Engineer: How does a small helical protein cover a surface that mixes greasy side chains with arginines and serines? The target is 8-amino-7-oxononanoate synthase from Enterobacterales, and the minibinder has 63 residues.

Target: MALSASLAVIRSAEGNERRQRLAEHISRFRQGLAALPFHSPDSQSAIQPVIVGENGRALALAQALRERGMWVTAIRPPTVPPGTARLRLTLTAAHEARDIQTLLEVLHDAGK

Starting binder: SLTYEELFDMFIEIGALFAVTIKQAEKVEPLAEKYAKEVKYGNMALDEAMDAFEAELDEILNQ

Predicted complex (target, then binder):
Amino acid sequence: MALSASLAVIRSAEGNERRQRLAEHISRFRQGLAALPFHSPDSQSAIQPVIVGENGRALALAQALRERGMWVTAIRPPTVPPGTARLRLTLTAAHEARDIQTLLEVLHDAGK
Amino acid sequence: SLTYEELFDMFIEIGALFAVTIKQAEKVEPLAEKYAKEVKYGNMALDEAMDAFEAELDEILNQ
Repeated sequence: MALSASLAVIRSAEGNERRQRLAEHISRFRQGLAALPFHSPDSQSAIQPVIVGENGRALALAQALRERGMWVTAIRPPTVPPGTARLRLTLTAAHEARDIQTLLEVLHDAGK
Repeated sequence: SLTYEELFDMFIEIGALFAVTIKQAEKVEPLAEKYAKEVKYGNMALDEAMDAFEAELDEILNQ
């Protein structure tokens, strides 16, 4: 029985569509983020760092974004140097364009 | 050879292609950690870990 070979073919075709959709989300996010006052190391992957600086700010933003369906973790000292707390956002192929827009709006409001 | 962080990020990126809810994503993170460690510490070849991760990921997606 060639069940695993059949699954690999199905996953590969779906994987291509999902990879393209994810790439579009990443591009949209990076373009919008460039207009915001946050430092974000270059990333072409689903994993997007956003430096926010203070621990409490990172925790509050991560919680607000999580409540809006974003996959996000606040990364704080001692994992990173003091004063460089950040969000680790993971964009998914299942997100829609409006989810990326909401993400950027929340970050924009936080950066004021 | 890949660092633990590179392995973890690779498994997270696979999960990012398929997870549709924050609840599913929360299950993916410990799974990515598990297989990144298995590969990093030599307990499992990368190909084996990818196959096992995808199988468990499929279980998460079909719950």

Analyst: It has to bury nonpolar surface while leaving polar groups with partners or water. All structures and binding outcomes here are computed, not measured. Each binder mutant is compared with the parent, the best design so far.

Engineer: How does V28I affect recognition of the target?

Analyst: Predicted recognition improves, and this mutant becomes the parent. Both side chains reach from helix 2 to target W71, but the larger isoleucine may fit the ring better. Elsewhere, binder F18 gains contact with target S4 and A5.

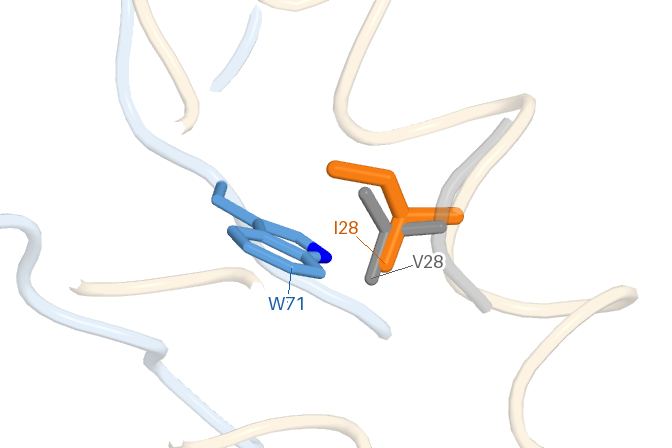
V28I beside target W71, with the old side chain gray, the new one orange and target residues blue. The close-ups each come from a single predicted structure, whose polar contacts are dashed; the discussion ignores those that don't recur across predictions.

Engineer: Does the binder attach better after F18W?

Analyst: No, it is predicted to attach about as before, so the parent stays. This loop phenylalanine touches target S4, A5, V9, I10 and R18. Tryptophan keeps target R18 and trades the rest for R11, E14 and G15, perhaps an even exchange.

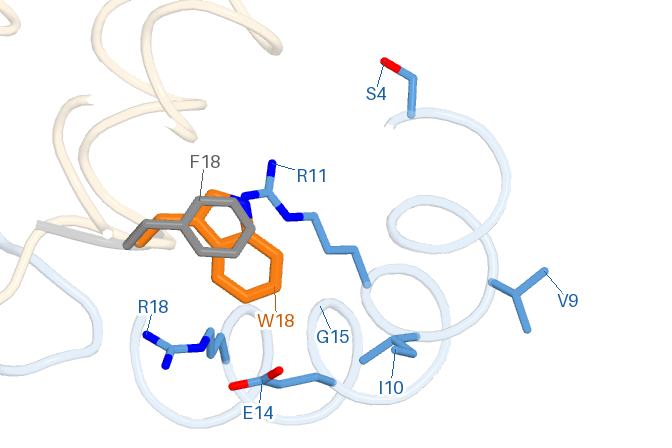
F18W among target S4, V9, I10, R11, E14, G15 and R18.

Engineer: Does E26R leave binding intact?

Analyst: No, it impairs predicted binding. The helix 2 glutamate forms a salt bridge with target R66. Arginine puts a positive charge there instead, probably turning attraction into repulsion.

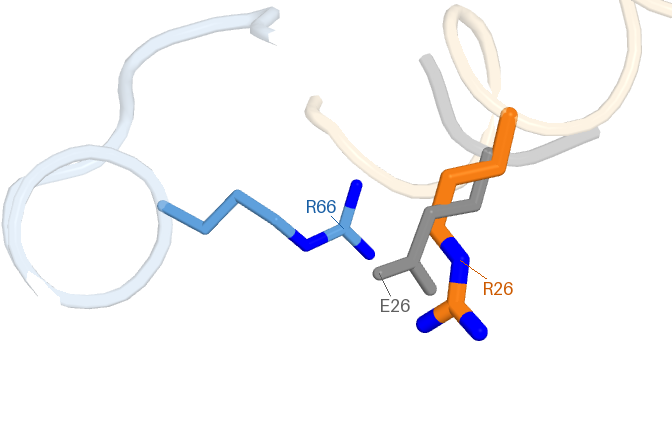
E26R beside target R66.

Engineer: Is A16I+I22Y a help, a hindrance or neither?

Analyst: A large predicted hindrance. In the parent, A16 on helix 1 nestles against target T92 and shares a backbone hydrogen bond with target A93, while I22 on helix 2 meets target R66, G69 and M70. The mutant cannot be placed reliably. Crowding is plausible, but this pair doesn't separate the mutations' effects.

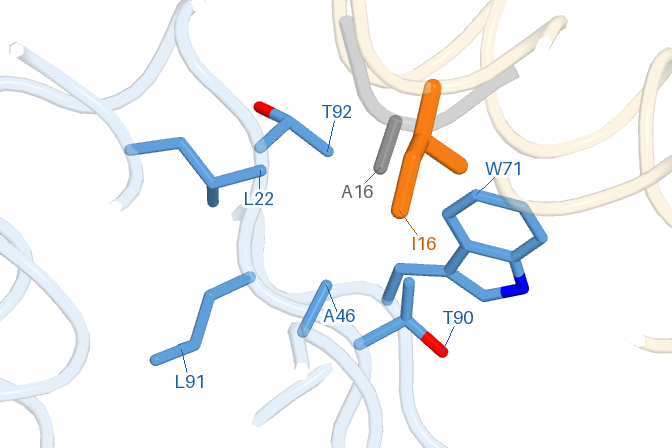
A16I among target L22, A46, W71, T90, L91 and T92.

Engineer: What does L17E+N62V do to the strength of the complex?

Analyst: It greatly weakens the modelled complex, leaving no dependable bound arrangement. The parent's L17, on helix 1, lies against target R18 and R19, with a backbone hydrogen bond to R18. Its loop residue N62 touches target A2 and hydrogen-bonds to the backbone of target L3. Either mutation could be responsible.

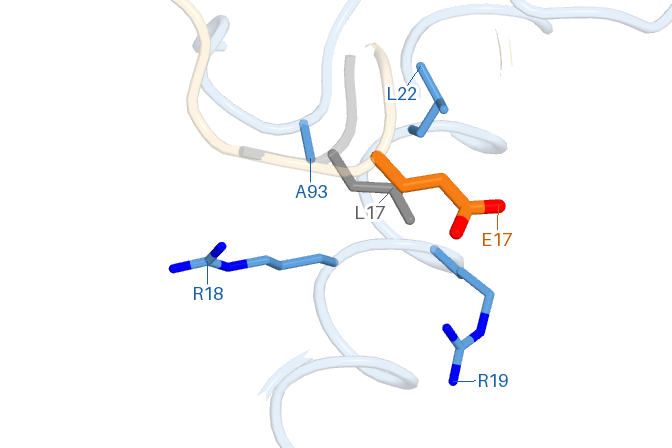
L17E near target R18, R19, L22 and A93.

Engineer: What is the impact of E26G on binding strength?

Analyst: Computed strength decreases. Glycine loses the salt bridge to target R66 and makes no lasting contact. Since it adds no positive charge, the bridge itself seems useful, though glycine may also loosen the helix.

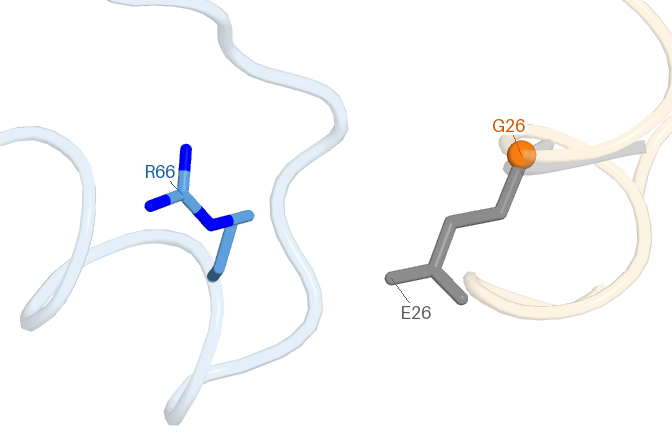
E26G beside target R66.

Engineer: How does recognition change with F18E+E29D?

Analyst: Predicted recognition suffers. Binder E18 retains only target I10 from phenylalanine's packing partners, though it has a backbone hydrogen bond to target R18. On helix 2, the shorter D29 keeps its hydrogen bond to target W71 and salt bridge with target R88, but loses the bond to target T73. Both losses may matter.

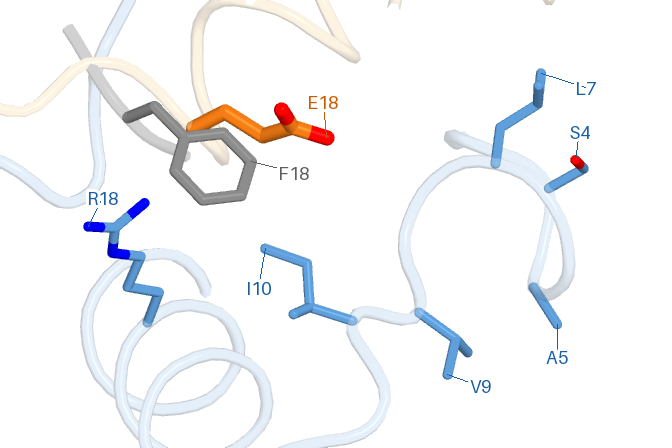
F18E among target S4, A5, L7, V9, I10 and R18.

Engineer: Does I22Y+A25G make the binder attach better?

Analyst: No, it is expected to attach far less well, and its position becomes uncertain. In the parent, these helix 2 residues cover target R66, G69, M70 and W71. Tyrosine adds bulk, while glycine removes the methyl group facing target W71 and may destabilize the helix.

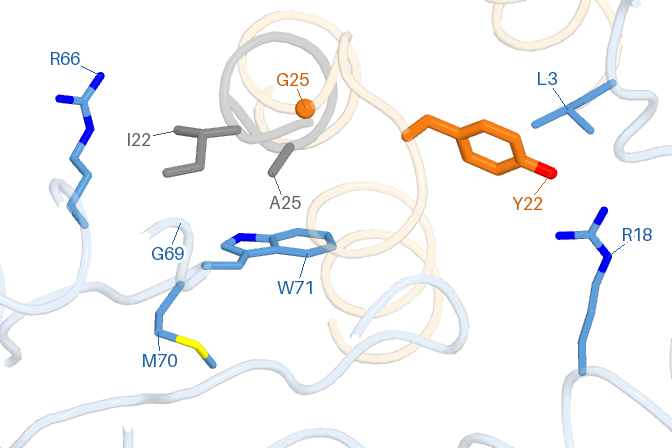
I22Y+A25G laid onto the parent's bound position, near target R66, G69, M70 and W71.

Engineer: Is binding intact after F8P+L61I?

Analyst: No, modelled binding is impaired. Position 8 on helix 1 loses its hold on target R88, and position 61 on helix 3 loses target L3. Proline also tends to disrupt helices, but its share of the damage is unresolved.

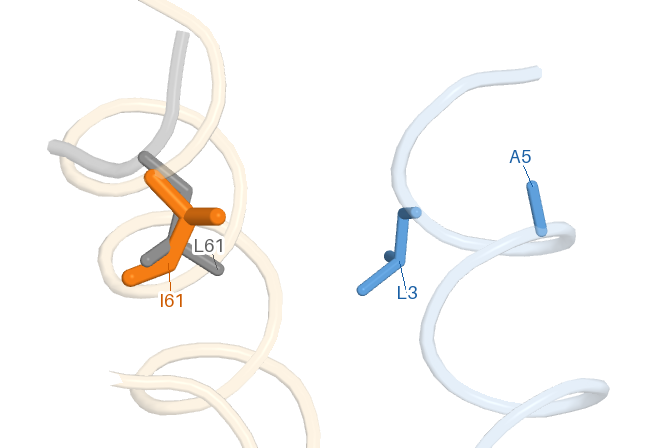
L61I near target L3 and A5.

Engineer: What is your verdict on E26K?

Analyst: A large hindrance to predicted binding. Lysine gives up the bridge to target R66 and finds no stable partner, again suggesting that an acid suits this position. The contacts don't explain why it fares worse than arginine.

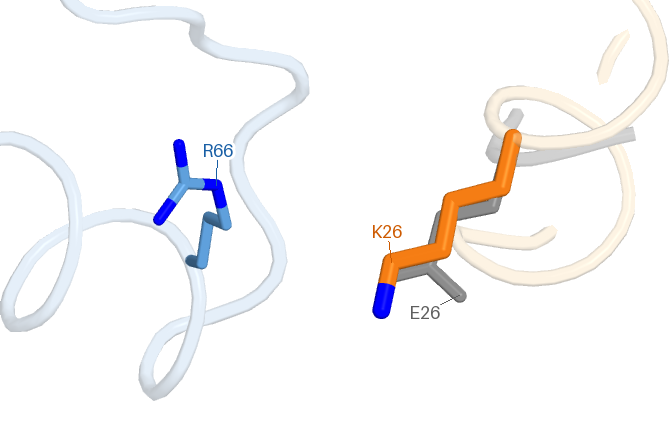
E26K beside target R66.

Engineer: What does I22Y alone do to the complex?

Analyst: It is predicted to weaken it. Isoleucine touches target R66, G69 and M70, whereas tyrosine keeps only G69, suggesting that the ring fits poorly. Both double mutants containing I22Y fare worse still, so A16I and A25G probably add harm in that setting.

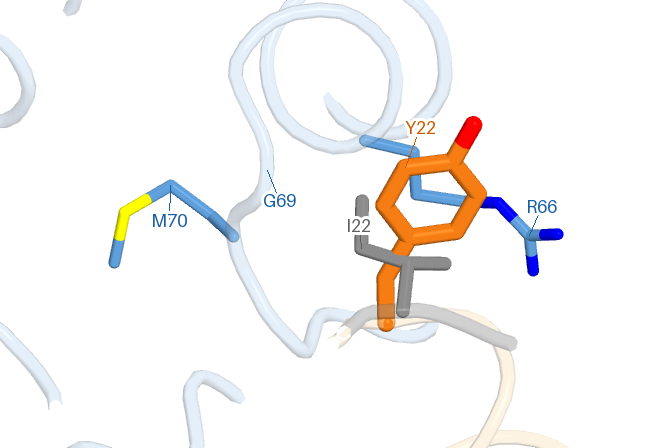
I22Y beside target R66, G69 and M70.

Engineer: What impact does L17W have on binding strength?

Analyst: Predicted strength decreases sharply. Leucine rests along target R18 and R19, but with tryptophan no trustworthy placement emerges. Arginine has a nonpolar stem, and leucine may fit against those stems where a bulky indole cannot.

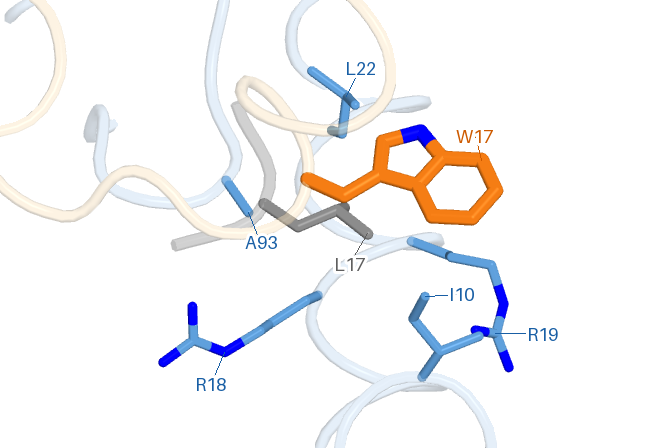
L17W among target I10, R18, R19, L22 and A93.

Engineer: How does G15A+E54L affect recognition?

Analyst: Computed recognition improves, and both mutations join V28I in the parent. On helix 1, G15 only grazes target W71, whereas alanine sets a methyl group against it. On helix 3, E54 contacts target A5, S6, L7 and I10 and hydrogen-bonds to the L7 backbone; leucine keeps just a nonpolar contact with target L7. Better hydrophobic burial or helix stability could explain the gain, but neither mutation is isolated.

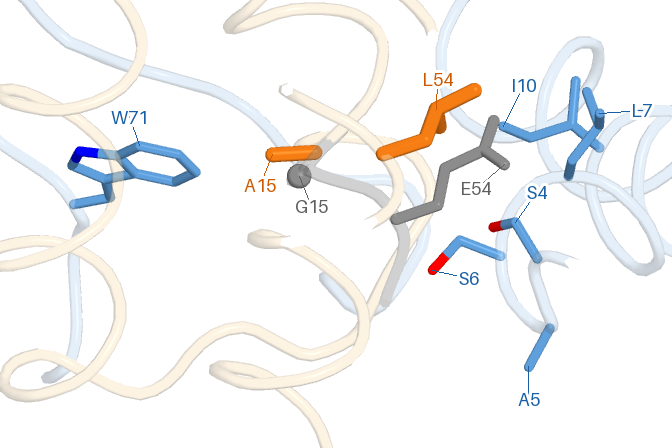
G15A+E54L with target S4, A5, S6, L7, I10 and W71.

Engineer: Does the binder attach better with F18Y?

Analyst: No, predicted attachment is far poorer. In this parent, phenylalanine contacts target S6, V9 and I10, while tyrosine keeps only I10. Binder D58 also loses hydrogen bonds to target S4 and A5. The added hydroxyl may be hard to accommodate here.

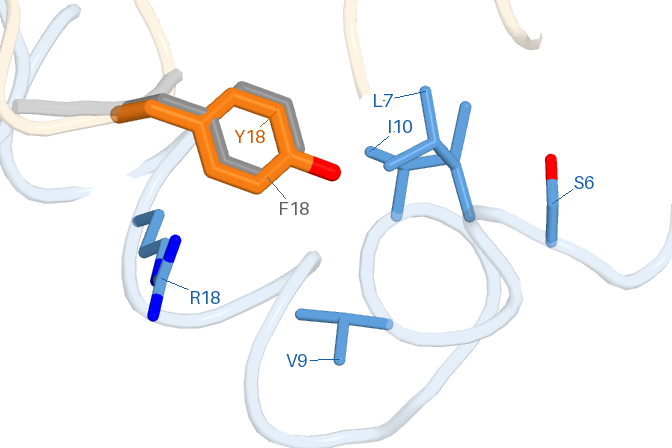
F18Y among target S6, L7, V9, I10 and R18.

Engineer: Does D58S leave binding intact?

Analyst: No, it impairs computed binding. From helix 3, aspartate hydrogen-bonds to target S4 and S6 and to the backbone of target A5 and S6. Serine keeps only a bond to target S6. A carboxylate probably suits the start of this target helix, where backbone NH groups need acceptors.

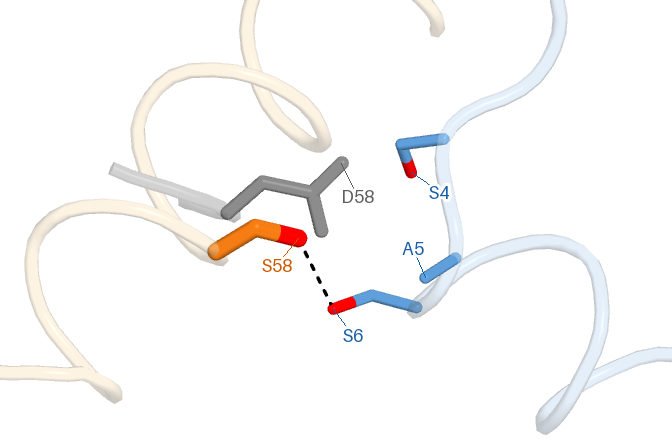
D58S beside target S4, A5 and S6.

Engineer: Is E13S a help, a hindrance or neither?

Analyst: A predicted help, and it is carried forward. The helix 1 glutamate touches target S45 and hydrogen-bonds to the backbone of target A46, while serine merely brushes both. Binder D9 gains a hydrogen bond to target S45, so the smaller residue may make room for it, although binder A15 loses its contact with target W71.

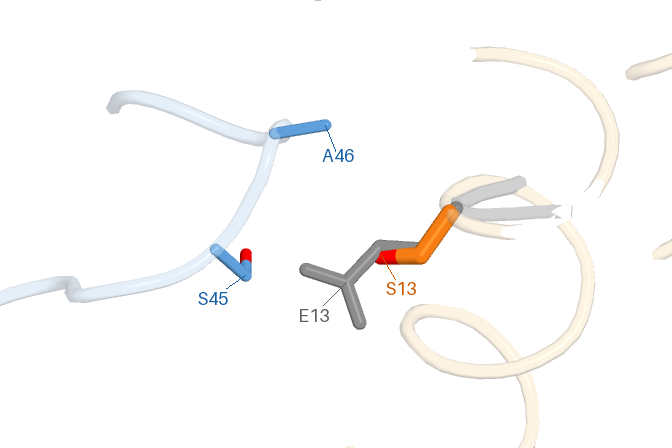
E13S beside target S45 and A46.

Engineer: What does F18W+Q63V do to the strength of the complex?

Analyst: It weakens the predicted complex. Tryptophan keeps target V9 but exchanges S6 and I10 for E14, G15 and R18, and binder D58 lets go of target S4. At the binder's tail, valine loses glutamine's faint contact with target A5 and S6. F18W alone is about neutral in an earlier parent, so either Q63V or the changed surroundings could matter.

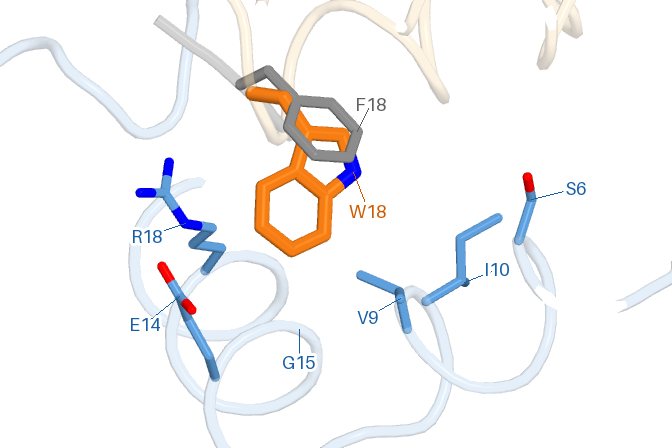
F18W among target S6, V9, I10, E14, G15 and R18.

Engineer: Which design ranks best overall?

Analyst: The one carrying E13S+G15A+V28I+E54L. Its predicted binding is far better than the starting binder's, and its interface is modelled with confidence.

Final binder: SLTYEELFDMFISIAALFAVTIKQAEKIEPLAEKYAKEVKYGNMALDEAMDAFLAELDEILNQ

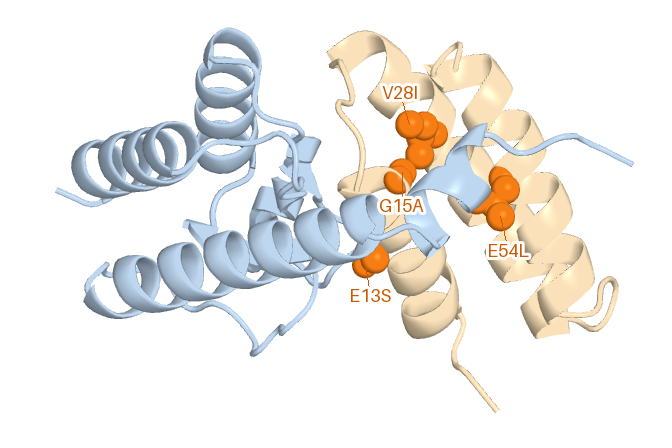
The final complex, with the target pale blue, the binder pale orange and side chains that differ from the start as orange spheres.

Engineer: What does this target want from a binder?

Analyst: The predictions favor nonpolar side chains around target W71, supplied by binder I12, V20, A25 and I28. Binder F8 covers target I47 and R88, and the binder's small A16 lies close enough for a backbone bond to target A93. They also favor leucine at binder position 17, phenylalanine at 18, isoleucine at 22, a small serine at 13, and A15 with L54 as a pair.

Acids are favored where they have specific partners: binder E26 with target R66, binder E29 with target W71, T73 and R88, and binder D58 with target S4 through S6. On the binder, the predictions argue against positive charge or glycine at 26, tryptophan at 17, tyrosine at 18 or 22, and serine at 58. Proline at 8, isoleucine at 16 and glycine at 25 also look risky, though that evidence comes only from paired mutations.